Interviewer: What surface does this minibinder cover?

Designer: A patch of hydrophobic side chains, bordered by charged ones, on the transcription termination/antitermination protein NusG from Synechocystis sp. All structures and binding outcomes here are computational estimates, and none has been measured.

Interviewer: The target sequence is: MSFTDDQSPVAEQNKKTPSEGHWFAVQVASGCEKRVKLNLEQRIHTLDVADRILQVEIPKTPIVKIRKDGARVQGEEKIFPGYVLIRMIMDDDAWQVVKNTPHVINFVGSEQKRHYGRGRGHVLPMPLSHGEVERIFRHVDEQEPVVKIDMEIGDHIMVLSGPFKDFEGDVIEVSPERSKLKALLSIFGRETPVELEFTQVEKQN

The 64-residue starting binder is: SEEEREEREIDDLLRQLPDPGQAKLIGKAYERAPKSPAVREFALSYLRDAVREAREEEARRRRQ

Here is the predicted structure of the unmutated complex.
Amino acid sequence: MSFTDDQSPVAEQNKKTPSEGHWFAVQVASGCEKRVKLNLEQRIHTLDVADRILQVEIPKTPIVKIRKDGARVQGEEKIFPGYVLIRMIMDDDAWQVVKNTPHVINFVGSEQKRHYGRGRGHVLPMPLSHGEVERIFRHVDEQEPVVKIDMEIGDHIMVLSGPFKDFEGDVIEVSPERSKLKALLSIFGRETPVELEFTQVEKQN
Amino acid sequence: SEEEREEREIDDLLRQLPDPGQAKLIGKAYERAPKSPAVREFALSYLRDAVREAREEEARRRRQ
């Protein structure tokens, strides 16, 4: 069994069912995400709950930092500081193991009294599907600059990178879920539709 | 609608985060994720807690 074989030609046939357990978001003390992950992974083994607590992940994205001297430094940035994601089969024992891990604050979910554990502020943990978590983690697995784009159809843009660098044009489509847009670029006097990423363009206005 | 209100709340909470770089990362991740009720609830829960924690930290600094 291998979690790294998803891209092989036979991975679909040999893949474990993706529905084993559900993903849960867990709030932890800020700065303690690695500590919680390591401690919980040890506790899973020590307390014999590996059949229920299956995976612990910290959502991160690679970044490139440019220092004052111009040097480029490879790094990582947490997407959701103060949170970890746990794939688990929820029951009282698994809940207790997670909740009692040092620096764990609470599961994310709907507030309910006396559903799991006792006391005020207990919540019904909210499961996330595999597809929902994979879309969140997809950002972690790609080395793509994070750009907040305020783009509308009709905006004038300039291409900053790629094979169409330095050409200008007008936006005709925006696909925010894919971080892409389509623009009619003026290439030697002819308007040519081209699909571009938000990071490849700059709004001219 | 309730979905439109929640989307506006998410945008408002992102603007209230003290670290604009972090707000940009979270916003991009939210934009790329499917817009299911569960993802929206996670984003709201996360952002409400993050803004509340930032306000409490600022209040503690003012009392010192």

Each step makes replacements in the template, the best binder so far. How does L25K, in helix 2, fare?

Designer: It underperforms in silico. Binder L25 rests against target T61, E77 and V146, whereas the lysine variant has no reliable pose. A charged tip probably suits those carbon surfaces poorly.

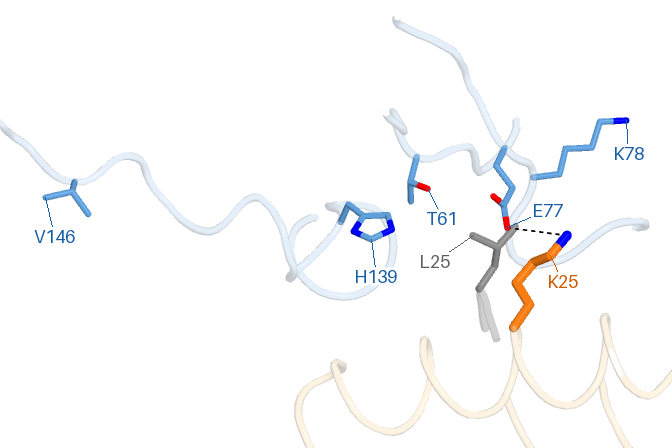
L25K near target T61, E77 and V146, with the old side chain gray, the new one orange and target residues blue. Here and below, any dashes link polar atoms that lie close in one sampled model; some don't hold up in repeat predictions, and the text doesn't count them.

Interviewer: And L25Q?

Designer: Glutamine also underperforms, leaving the binder's placement uncertain. It is polar but neutral, so the two results suggest that leucine's hydrophobic packing matters.

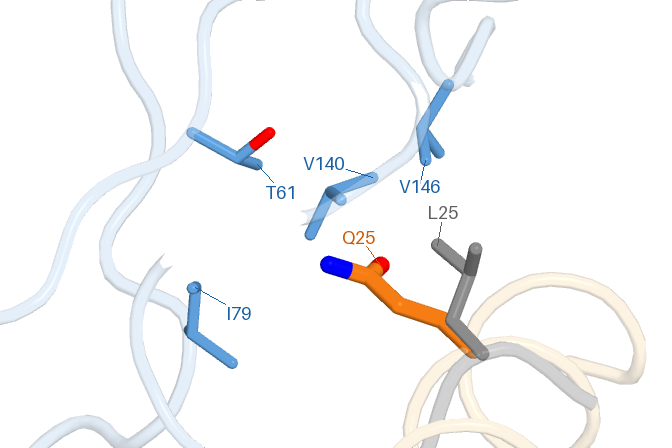
L25Q near target T61, I79 and V146, with the old binder overlaid on the new pose.

Interviewer: What about A23T/E31K, in the same helix?

Designer: The pair underperforms. Neither original residue touches the target steadily, and the variant has no dependable pose. The contacts don't explain the loss, and neither replacement can be singled out.

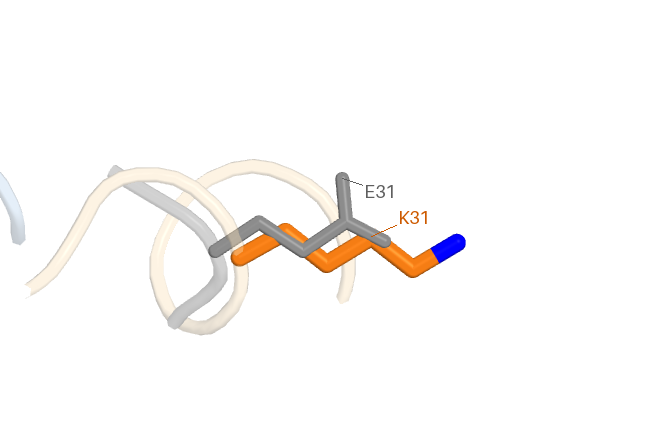
E31K, with the old binder overlaid on the new pose and no target residue close enough to draw.

Interviewer: What does A38W do in helix 3?

Designer: It underperforms in silico. The alanine only grazes target M126, P127, L128 and E132. With tryptophan the binder cannot be placed reliably, perhaps because the large ring lacks room.

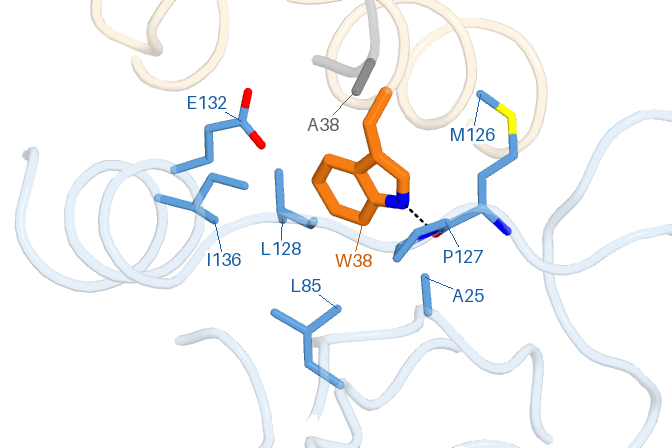
A38W among target M126, P127, L128 and E132.

Interviewer: How about K28R/R32A, in helix 2?

Designer: It comes out about level, so the template stays. Binder R28 keeps lysine's contact with target V146 and adds hydrogen bonds to S179 and the E144 backbone. Binder A32 removes a positive charge near target R138, touches H139 and Q143, and hydrogen-bonds to H139 through its backbone. The pose shifts, however: binder K24 gains contacts while Q22 loses its hydrogen bonds, so gains and losses may cancel.

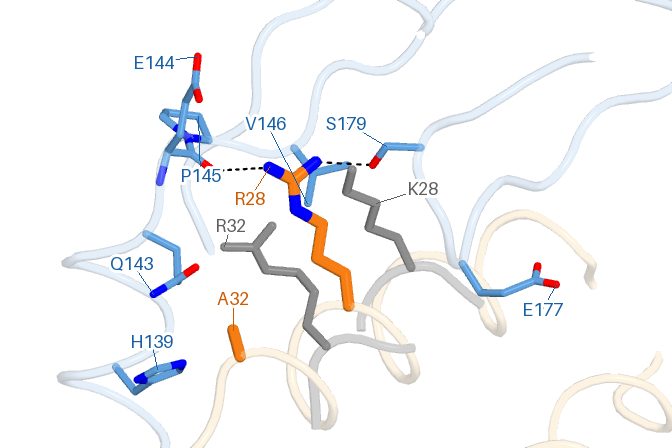
K28R/R32A near target H139, Q143, E144, V146 and S179.

Interviewer: And K28R alone?

Designer: That outperforms the template and is carried forward. Where lysine lay against target V146, arginine hydrogen-bonds to the E144 backbone, plausibly helped by its longer reach. Binder L25 also picks up target I63. This suggests that R32A offset the benefit in the previous step.

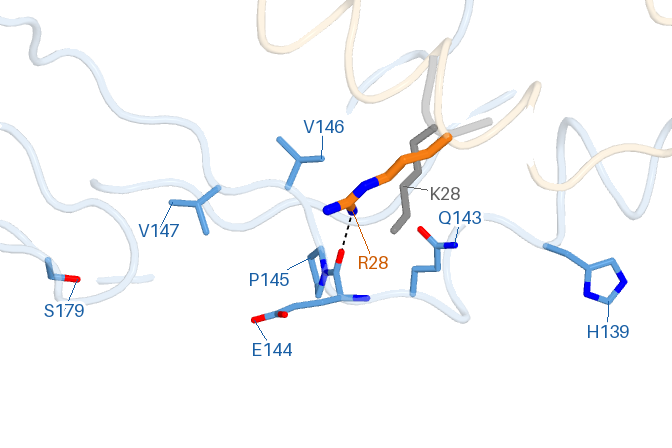
K28R near target E144 and V146.

Interviewer: What happens with Q22D, earlier in helix 2?

Designer: It outperforms in silico and joins the template. Glutamine touched target P81 and hydrogen-bonded to the K78 and I79 backbone. Aspartate instead forms a salt bridge with target K148, though it sits near the like-charged E77. Binder E41 also reaches target G109, and binder S45 hydrogen-bonds to target Y83, so the benefit may be partly indirect.

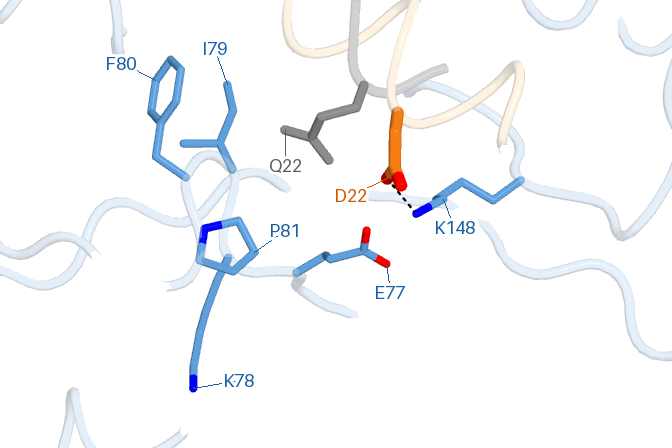
Q22D near target E77, K78, I79 and K148.

Interviewer: How does A38Y do?

Designer: It underperforms by a wide margin. In this template, the alanine nestles against target M126 and L128, and tyrosine yields no trustworthy pose. As with tryptophan, crowding is the likely cause.

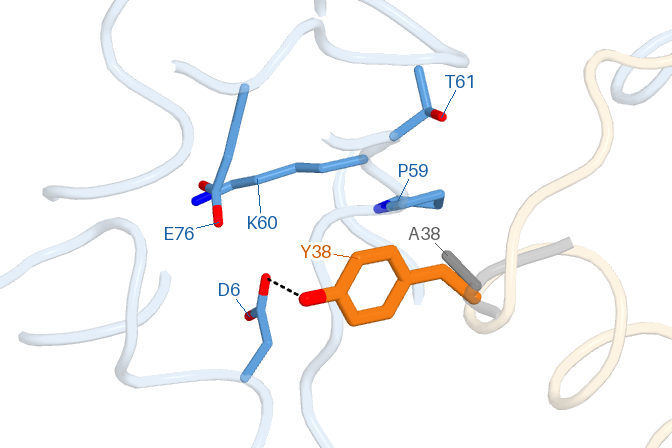
A38Y near target P59, K60 and T61, with the old binder overlaid on the new pose.

Interviewer: And R32A on the current template?

Designer: It underperforms heavily. Binder R32 now lies against target R135 and hydrogen-bonds to the backbone of R135 and I136. With alanine the pose becomes uncertain, possibly because those side-chain bonds are gone.

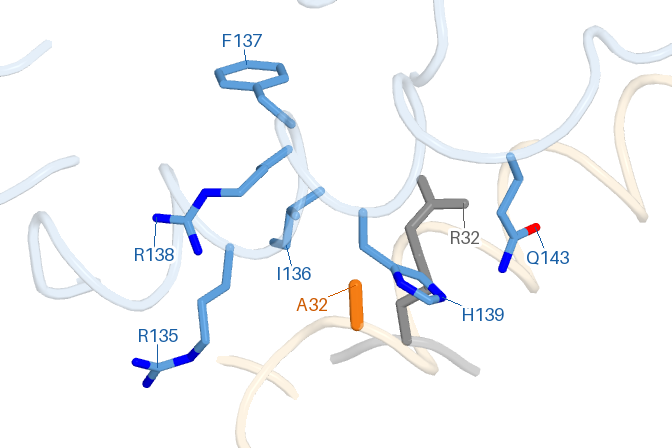
R32A near target R135, I136 and H139.

Interviewer: What of K24Y, in helix 2?

Designer: This step greatly underperforms. Lysine leans on target V146, and the tyrosine variant finds no convincing placement. A rigid ring may not fit where a flexible chain does.

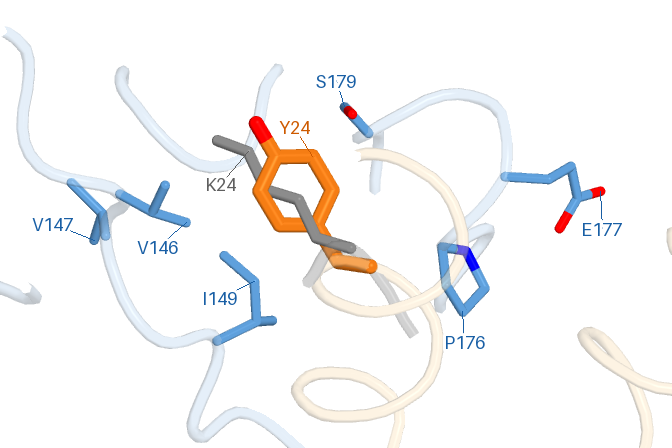
K24Y near target V146, P176 and E177.

Interviewer: And V39Y, in helix 3?

Designer: It also underperforms badly. Valine fits against target E132 and I136, while tyrosine leaves the complex poorly defined. The space probably calls for a compact side chain.

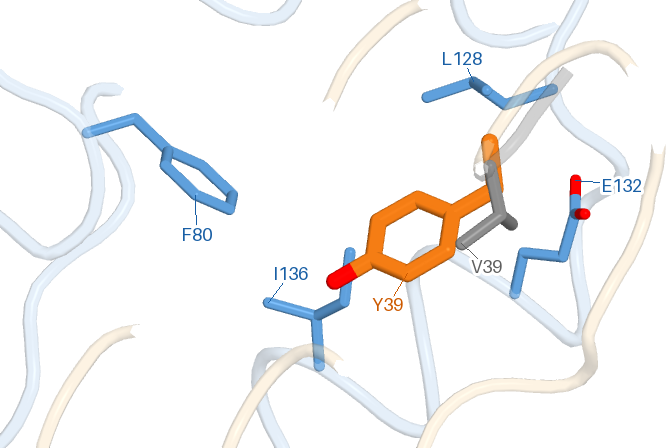
V39Y near target L128, E132 and I136.

Interviewer: What does R28F give?

Designer: A design that underperforms sharply in silico. Arginine bonded to the target's E144 backbone and touched V146. Phenylalanine's side chain cannot donate that hydrogen bond, and it meets target Y83 in a different pose, suggesting that arginine helps position the binder.

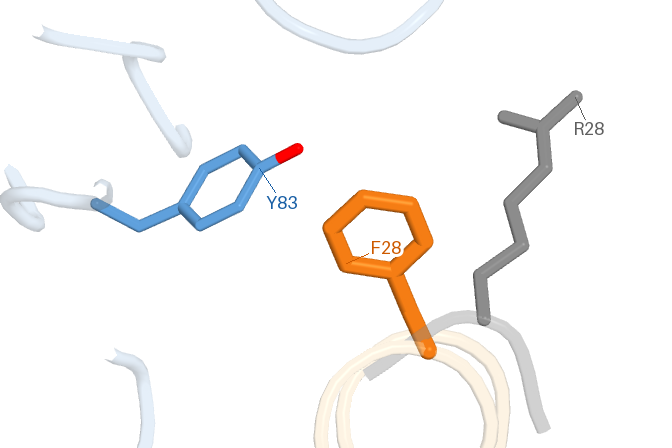
R28F near target Y83, with the old binder overlaid on the new pose.

Interviewer: How about F42S, in helix 3?

Designer: Serine underperforms by a long way. Binder F42 fills a hydrophobic patch formed by target A25, F80, Y83, V108 and F137. A small polar side chain presumably leaves it unfilled, and no reliable pose emerges.

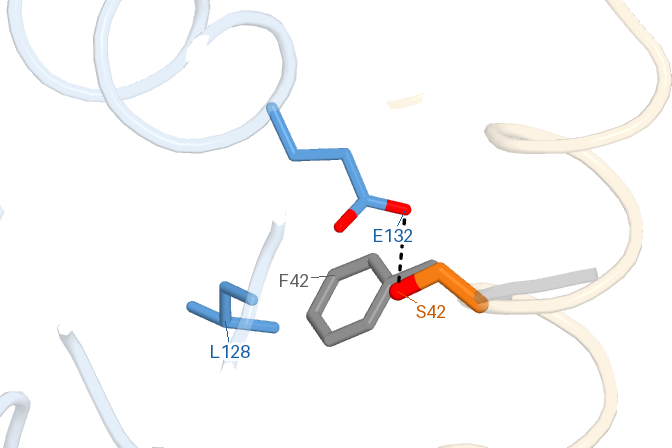
F42S near target L128 and E132, with the old binder overlaid on the new pose.

Interviewer: And R32A/F42L together?

Designer: The pair outperforms the template, and both replacements are kept. Leucine holds phenylalanine's contacts except target F137. Alanine gives up arginine's side-chain bonds but keeps its backbone bond to target R135, and sits against R135, I136 and H139. Elsewhere, binder L25, S36 and V39 gain contacts while I26, A29 and A33 lose some.

R32A alone did far worse on the same template, so F42L makes the difference when A32 is present, perhaps by letting the helices settle differently. There is no prediction for F42L alone.

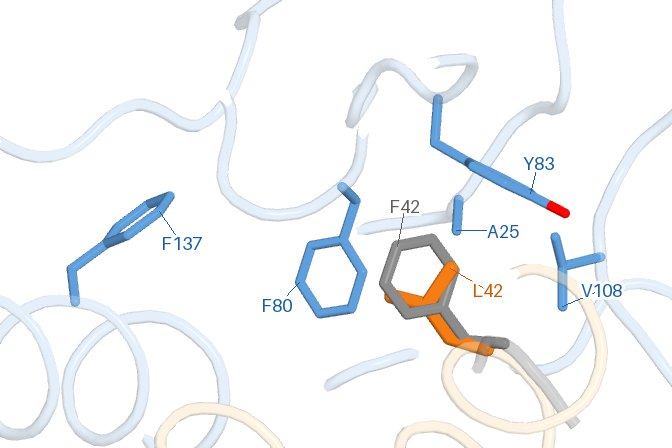
F42L among target A25, F80, Y83, V108 and F137.

Interviewer: What about D22Q?

Designer: It outperforms in silico and becomes the template. The salt bridge from this position to target K148 goes, as does the like charge near E77. Glutamine regains target P81 and the backbone bonds to K78 and I79, while binder R28 adds a contact with target V140. Aspartate was favored before R32A/F42L, so the preference here appears to depend on the rest of the interface.

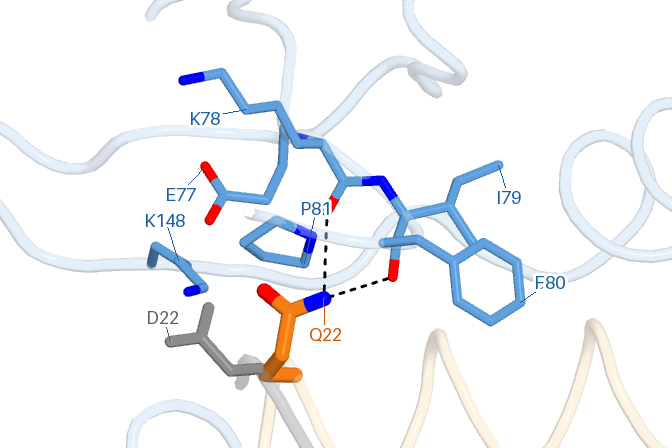
D22Q near target E77, K78, I79, P81 and K148.

Interviewer: Which design is best overall?

Designer: This last template, which differs from the start by K28R/R32A/F42L. It far outperforms the start in silico, and its interface is predicted with confidence.

Its sequence is: SEEEREEREIDDLLRQLPDPGQAKLIGRAYEAAPKSPAVRELALSYLRDAVREAREEEARRRRQ

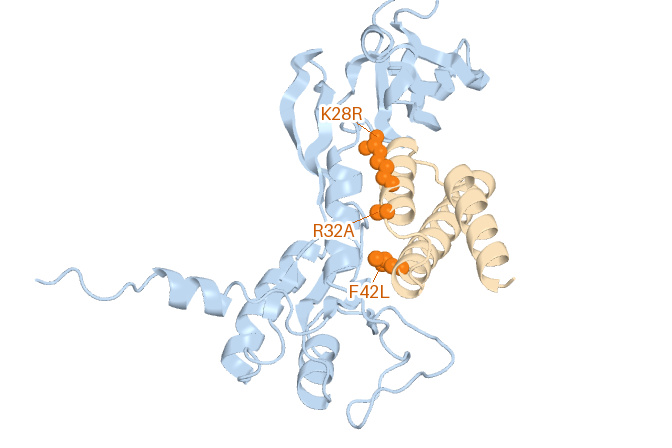
The final complex, with the target pale blue, the binder pale orange and the side chains of K28R/R32A/F42L as orange spheres.

Interviewer: So what does this target want from a binder?

Designer: The predictions favor a hydrophobic center built from moderately sized side chains. Binder L42 covers target A25, F80, Y83 and V108, binder L25 covers target T61 and V146, and binder A38 and V39 fit compactly against target L128. Alanine at binder position 32 is favored only alongside L42.

Around that center, they favor hydrogen bonds to the target's backbone, from binder Q22 to target K78 and I79 and from binder R28 to target E144. In the final model, binder S45 and Y46 also engage target Y83, and binder D19 pairs with target K148, though no step tests those positions.

On the binder, the predictions argue against polar residues at 25 and 42 and against aromatic rings at 24, 28, 38 and 39. They also favor judging positions 22 and 32 in context, since the preferred side chain changes with the rest of the design.